Minibinder mutations against a MazG catalytic core domain protein

The target is the NTP pyrophosphohydrolase MazG putative catalytic core domain-containing protein from Actinomycetes.

Target sequence: MNDPTDLAALADQMSTALDNAFADSDPRIRQTLALAEEAGEFVQAARRYLGLARHTGDLDQVAAELADVVITAFVTARTFGIDLPTEITTKAGVIVTRGWRDTPAS

Starting binder sequence: LKYLKKIIKDSSDEALKKLRAGVMLKVMKAGKDKASAELGFEFIFLHNAAMLELDDADDLEATQKKWIKKFTKLFEKYGVTDEDLMAV

Predicted complex (target, then binder):
Amino acid sequence: MNDPTDLAALADQMSTALDNAFADSDPRIRQTLALAEEAGEFVQAARRYLGLARHTGDLDQVAAELADVVITAFVTARTFGIDLPTEITTKAGVIVTRGWRDTPAS
Amino acid sequence: LKYLKKIIKDSSDEALKKLRAGVMLKVMKAGKDKASAELGFEFIFLHNAAMLELDDADDLEATQKKWIKKFTKLFEKYGVTDEDLMAV
């Protein structure tokens, strides 16, 4: 049974839906803008939670915006034809690749 | 740009999101047009900055005036009209 947070599978489904909804746009331009948008939303939510803004917010808002950033990054990677799990593993090093392939029974 | 001024004087999260939706809809409807893509790229960074400044403004009225001026200049550069913004 796949982990319900399998981001590659989610990204495939969402990318297909977005391509259908915005068939006339360039999906790479769309996703570039979407990623910038989500980063801005996250920064605003974080500043409100940390007491660095006039308005206040809670951790639930921060968590939701952070999830949007991650999901959008994976949809964007699919749109550009980027193998994001591999790129992350390369950045993080070889040991993480081995651990992520064979989740220990515990 | 009466609608833009109304949105920025509101300054609520809902108003600023509506402004963004209007600009993004215009960009998406233009397909692969280069100028429309550049509007989107310039706009999103200005909008992100405006969200933060309006959310932290000591003098909200002065901050709103600043951002009305900045967005008016951008929209004049790219020919964005109130009708474009109201389409959402």
């Amino acid at each position: 049974m796949n982990d319900p947070t399998d981001l590659a599978a989610l990204a495939d489904q969402m990318s297909t839906a977005l391509d259908n909804a915005f068939a006339d746009s360039d999906p790479r331009i769309r996703q570039t803008l979407a990623l910038a948008e989500e980063a801005g939303e996250f920064v605003q939510a974080a500043r409100r939670y940390l007491g660095l803004a006039r308005h206040t917010g809670d951790l639930d808002q921060v968590a939701a915006e952070l999830a949007d950033v991650v999901i959008t990054a994976f949809v964007t990677a699919r749109t550009f034809g980027i193998d994001l799990p591999t790129e992350i593993t390369t950045k993080a090093g070889v040991i993480v690749t081995r651990g992520w392939r064979d989740t220990p029974a515990s | 740009l009466k609608y833009l001024k109304k949105i920025i004087k509101d300054s609520s999260d809902e108003a600023l999101k509506k402004l963004r939706a209007g600009v993004m809809l215009k960009v998406m409807k233009a397909g692969k047009d280069k100028a429309s893509a550049e509007l989107g790229f310039e706009f999103i960074f200005l909008h992100n900055a405006a969200m933060l400044e309006l959310d932290d403004a000591d003098d909200l009225e002065a901050t709103q005036k600043k951002w009305i001026k900045k967005f008016t200049k951008l929209f004049e550069k790219y020919g964005v009209t109130d009708e474009d913004l109201m389409a959402v």

All structures and effects here are computed, not measured, and each effect comes from comparing predicted interfaces.

The first candidate mutates binder Leu54 to Tyr, at the end of helix 3, where the leucine has no steady contact with the target. What this mutation produces is weaker predicted binding. The tyrosine only grazes target His55. Binder Met24 and Met51 gain some packing, but the salt bridge from binder Asp13 to target Arg48 disappears, as does some packing by binder Met28 and Phe41. These indirect losses may outweigh the gains.

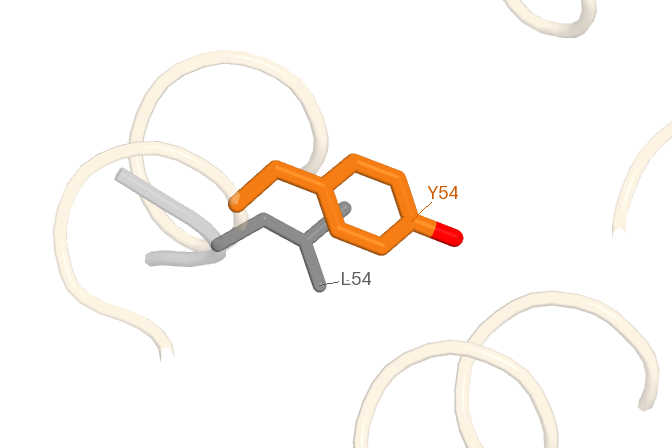
Binder Leu54 to Tyr, with the old side chain gray and the new one orange; target residues, blue in these close-ups, are too distant to be drawn here. These views use one predicted model apiece and draw its polar contacts as dashes; the discussion ignores those that don't recur across predictions.

The next candidate takes binder Ala30 to Gly in helix 2, where the alanine makes no consistent target contact. Swapped into the working design, the mutation leaves predicted binding about the same and is not kept. Glycine makes no steady contact either, so the methyl group probably matters little to the interface.

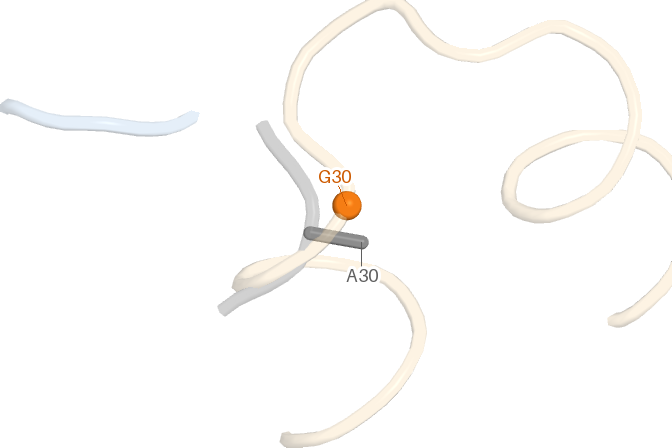
Binder Ala30 to Gly, with no target residue near enough to draw.

Binder Ala57, in the loop after helix 3, lightly brushes target Arg54 and is mutated to Gly. Next to the working design, this variant is predicted to bind better, and it becomes the new working design. Glycine still only brushes Arg54, but binder Asp55 gains a hydrogen bond to the backbone of target His55. Glycine allows backbone angles that are unfavorable for alanine, which may help this stretch settle against the target loop.

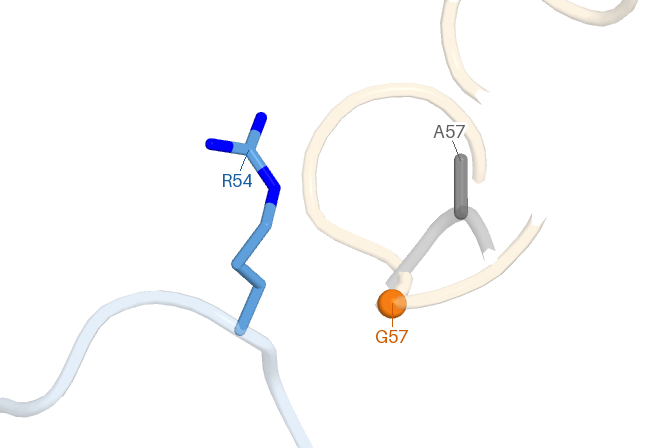
Binder Ala57 to Gly, shown with target Arg54.

Another candidate changes binder Arg20 to Leu. The arginine, in helix 2, packs against target Glu37 and forms salt bridges with Glu37 and Glu41. Versus the working design, the candidate binds worse in the prediction. Leucine still rests on Glu37, and binder Met24 and Met51 pick up packing, but the salt bridges are gone. Nonpolar contact apparently cannot replace a positive charge beside these glutamates.

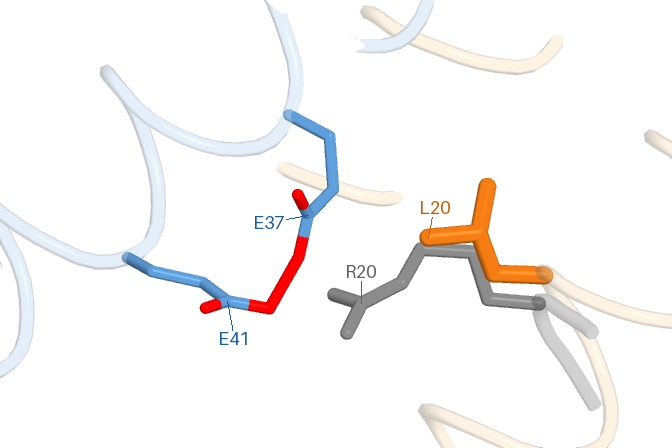
Binder Arg20 to Leu, shown with target Glu37 and Glu41.

Binder Arg20 to Tyr puts an aromatic ring in place of the same partner of target Glu37 and Glu41. With this mutation, the binder is expected to bind less tightly. Tyrosine lies against Glu37, and binder Met51 gains contact with target Gln44. Although large and able to donate a hydrogen bond, tyrosine is uncharged, so the missing salt bridges are again the likely cause.

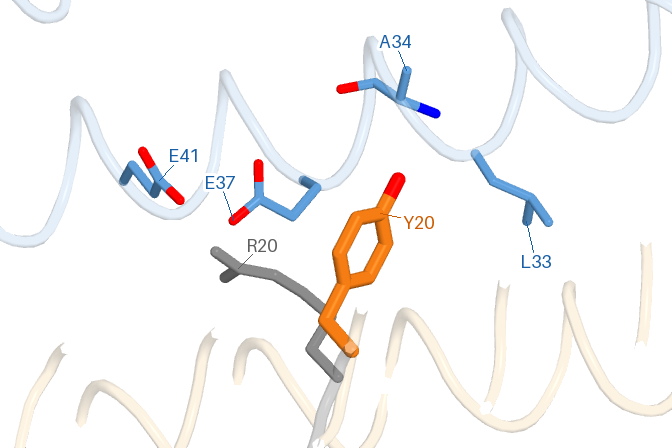
Binder Arg20 to Tyr, shown with target Leu33, Ala34, Glu37 and Glu41.

The next mutation is binder Leu54 to Asp. In the current working design, the leucine makes a backbone hydrogen bond to target Arg54. The predicted result is much weaker binding. That bond survives and binder Met51 and Asp55 gain packing, but Asp55 loses its bond to the target His55 backbone. As with tyrosine here, binder Asp13 parts from target Arg48 and binder Met28 from target Ser25. Another negative charge beside binder Asp55 and Asp56 may unsettle the helix end and shift the binder.

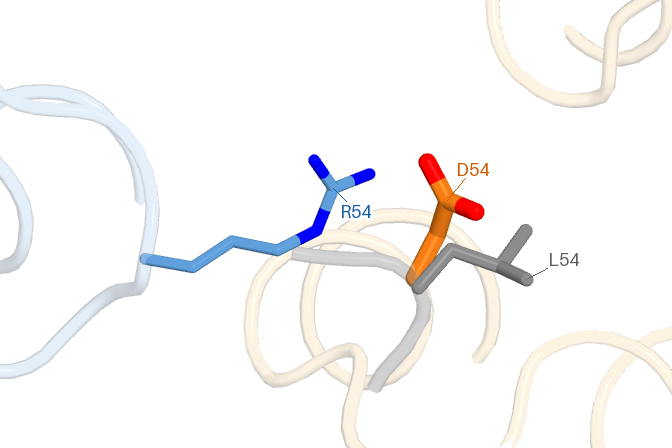
Binder Leu54 to Asp, shown with target Arg54.

Binder Asp13 to Glu lengthens the helix 2 side chain that forms a salt bridge with target Arg48. Swapped into the working design, it sharply impairs predicted binding. Glutamate keeps the salt bridge, yet binder Met28 loses contact with target Phe22, and binder Asp55 loses its bond to the target His55 backbone. Accommodating the extra methylene may nudge the binder out of position, though the contacts do not fully explain so large an effect.

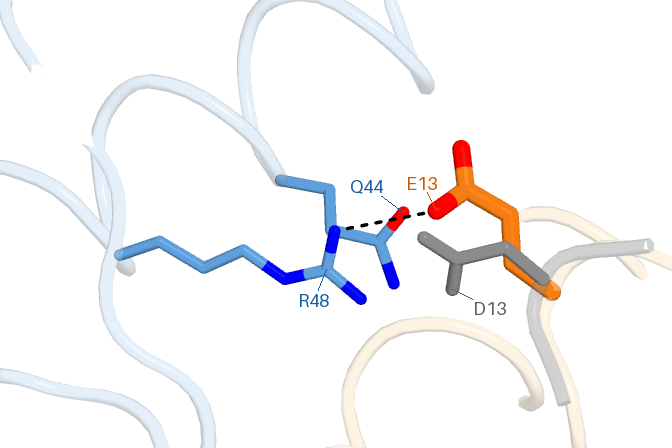
Binder Asp13 to Glu, shown with target Gln44 and Arg48.

Binder Arg20 to Ala trims the side chain that pairs with target Glu37 and Glu41 to a methyl group. Next to the working design, the variant is modelled to bind worse. Alanine hardly reaches Glu37 and forms no salt bridge. Small, aliphatic and aromatic replacements all fall short, which points to the charge as arginine's main contribution.

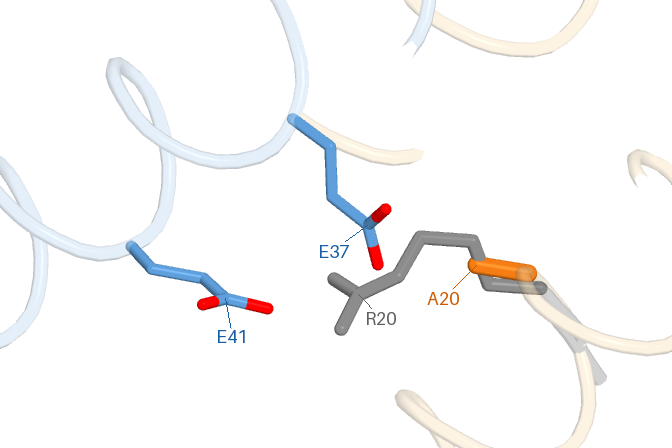
Binder Arg20 to Ala, shown with target Glu37 and Glu41.

The following candidate mutates binder Gly57 to Asp, at the loop position that skims target Arg54. Versus the working design, it is predicted to bind about equally well, and Gly57 stays. The aspartate also just skims Arg54, with no salt bridge. Aspartate adopts unusual loop conformations more readily than alanine, which could be why it matches glycine here.

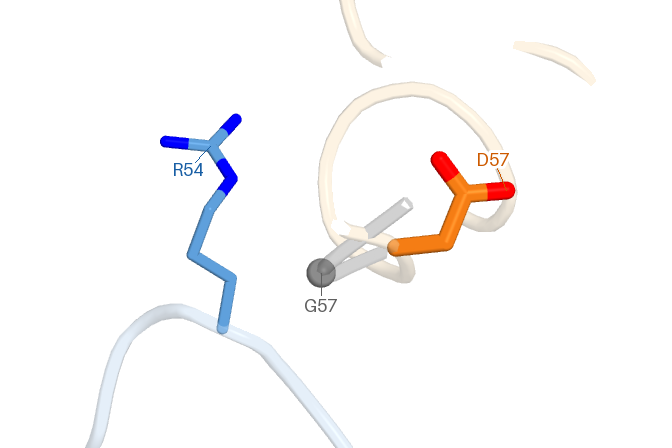
Binder Gly57 to Asp, shown with target Arg54.

Binder Met28, in helix 2, sits against target Phe22, Ser25 and Arg30 and is mutated to His. With this mutation, the binder is expected to bind more tightly, and the candidate becomes the working design. Histidine keeps all of that packing, and its backbone now hydrogen bonds to the backbone of Ser25. The compact, polar ring may suit this partly polar patch and let the main chains approach each other.

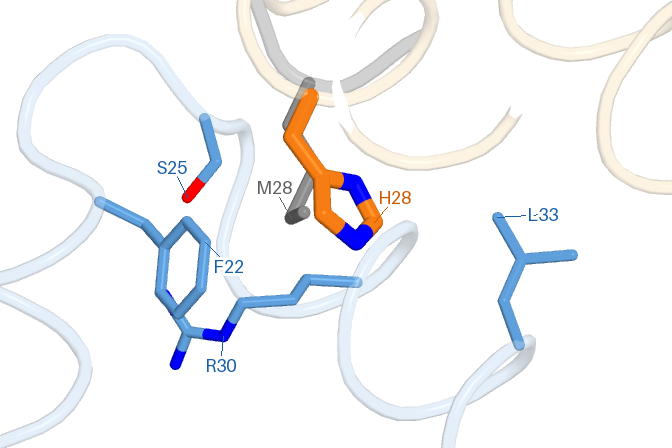
Binder Met28 to His, shown with target Phe22, Ser25, Arg30 and Leu33.

Binder Leu54 to Phe returns to the residue whose backbone bonds to target Arg54. What this mutation produces is essentially unaltered predicted binding, so Leu54 is retained. The backbone bond persists, while binder Asp55 trades its bond to the target His55 backbone for packing against target Arg48 and Ala53. The position may prefer purely hydrophobic side chains to tyrosine or aspartate, although those were tried on earlier working designs.

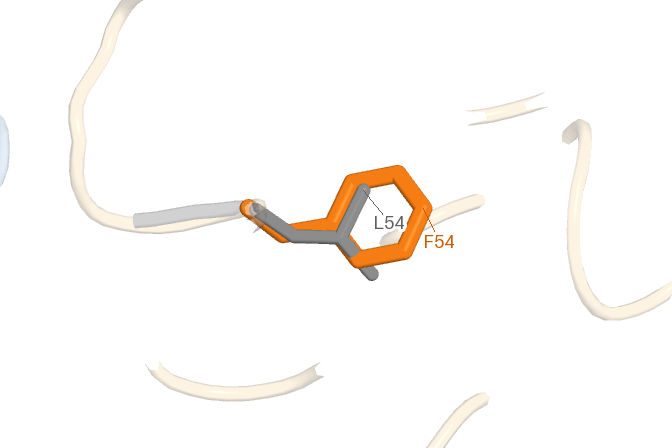
Binder Leu54 to Phe, with no target residue near enough to draw.

The next candidate changes binder Ile44 to Leu in helix 3, where the isoleucine nestles against target Leu33, Ala36 and Glu37. Swapped into the working design, the mutation impairs modelled binding. Leucine holds on to Leu33 and Glu37 but loses Ala36. The isomers are equal in size, so branching close to the backbone is probably what lets isoleucine fill this spot.

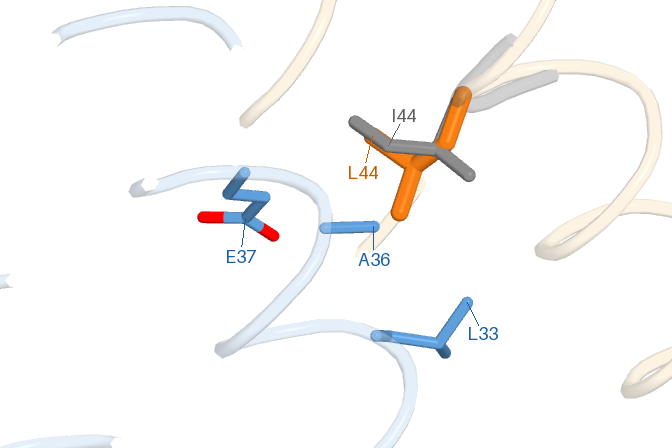
Binder Ile44 to Leu, shown with target Leu33, Ala36 and Glu37.

Binder Phe41 to Tyr adds a hydroxyl to the helix 3 ring that lies on target Thr32 and Leu33. Next to the working design, this variant is predicted to bind worse. The ring keeps those contacts, but binder Ile44 no longer packs against Leu33. The hydroxyl gains no hydrogen bond to the target and may disturb a snug, largely nonpolar cluster.

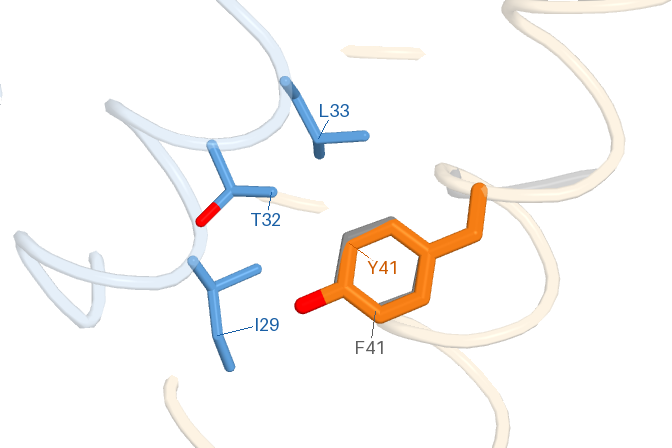
Binder Phe41 to Tyr, shown with target Ile29, Thr32 and Leu33.

Binder Asp56, a loop residue now in only marginal contact with target Arg47 and Arg54, is mutated to Glu. Versus the working design, the candidate binds about equally well in the prediction and is not carried forward. The longer side chain does form a salt bridge with Arg47. An ion pair on a loop may gain little once lost hydration and mobility are paid for.

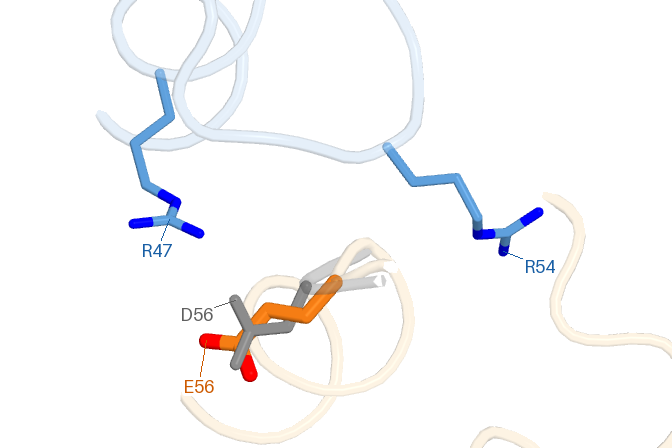
Binder Asp56 to Glu, shown with target Arg47 and Arg54.

Binder Ala37 to Val enlarges a helix 3 residue that rests on target Ile29. With this mutation, the binder is expected to bind less tightly. Valine still meets Ile29, but binder His28 loses its backbone bond to target Ser25, and binder Ile44 loses contact with target Leu33. The added bulk probably props the two surfaces apart.

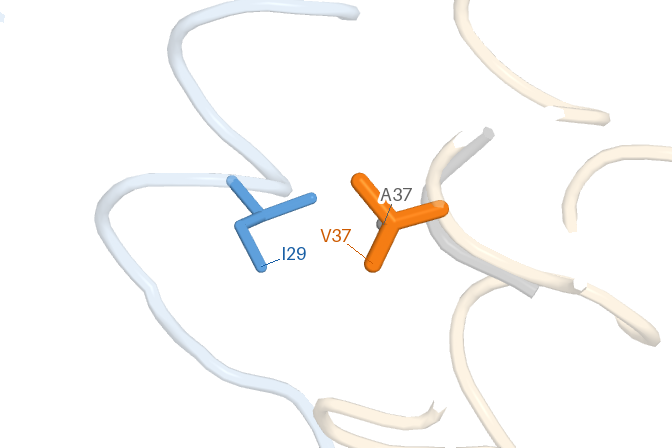
Binder Ala37 to Val, shown with target Ile29.

Another candidate mutates binder Gly40 to Pro within helix 3, where the glycine makes only glancing contact with target Leu33. The predicted result is much weaker binding. The complex cannot be modelled with confidence, so any new contacts are unreliable. Proline lacks the backbone amide hydrogen that a helix needs, and it may distort the segment carrying binder Ala37, Phe41 and Ile44.

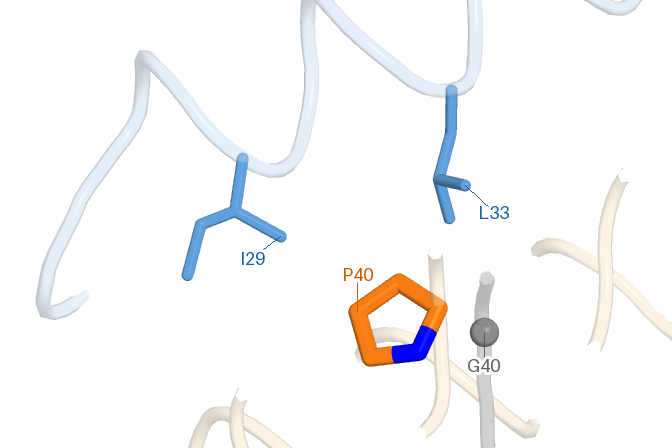
Binder Gly40 to Pro, shown with target Ile29 and Leu33.

Binder Lys17, in helix 2, just reaches target Glu41 and is mutated to Asn. Swapped into the working design, the mutation severely impairs predicted binding. The model finds no trustworthy placement for this binder, and the lysine's faint contact does not explain why. Losing a positive charge near the target's glutamates, or asparagine's low helix propensity, could contribute.

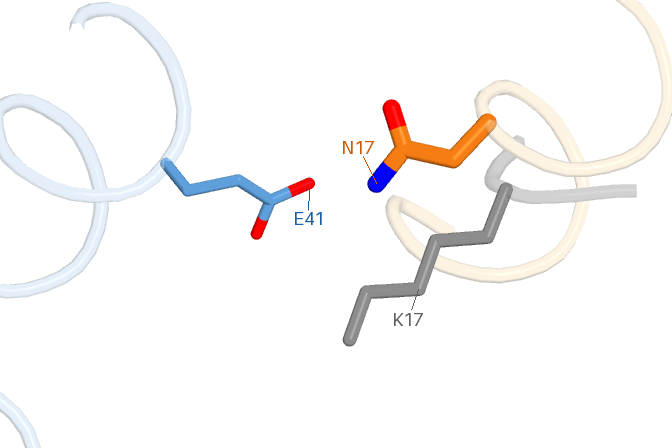
Binder Lys17 to Asn, laid onto the earlier design's pose and shown with target Glu41.

The best design overall carries Ala57 to Gly and Met28 to His. It is predicted to bind far better than the starting design, and its interface is modelled with confidence.

Final binder sequence: LKYLKKIIKDSSDEALKKLRAGVMLKVHKAGKDKASAELGFEFIFLHNAAMLELDDGDDLEATQKKWIKKFTKLFEKYGVTDEDLMAV

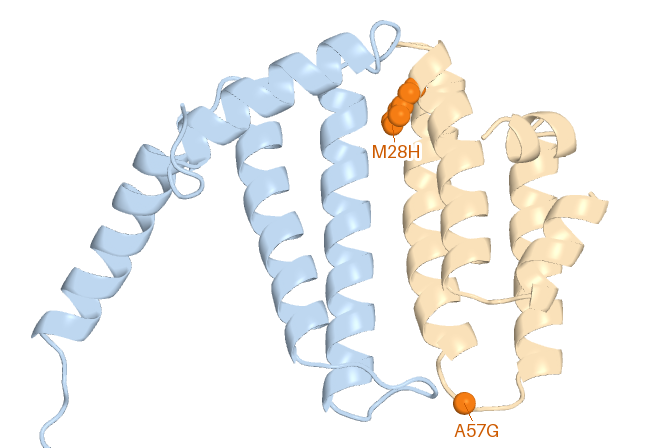
The whole final complex, with the target pale blue, the binder pale orange and side chains that differ from the start as orange spheres.

For this target, the predictions favor closely fitted nonpolar residues on binder helix 3, facing the target helix from Ile29 to Glu37: a small Ala37, a hydroxyl-free aromatic Phe41 and a beta-branched Ile44. Binder Met24, Asn48, Met51 and Leu52 also contact this target helix, but were not varied.

On binder helix 2, the predictions favor positive Arg20 opposite target Glu37 and Glu41, short acidic Asp13 opposite target Arg48, and Lys17 over asparagine. At the target's loops, they favor binder His28 beside Phe22 and Ser25, and glycine or aspartate at binder position 57, near where binder Asp55 bonds to target Arg54 and His55. Binder position 54 accepts leucine or phenylalanine, position 56 either acidic residue, and position 30 alanine or glycine.

The changes the predictions disfavor are removing the charge at binder position 20, lengthening Asp13, enlarging or reshaping the nonpolar cluster, placing tyrosine or aspartate at position 54, and putting proline at position 40 in helix 3.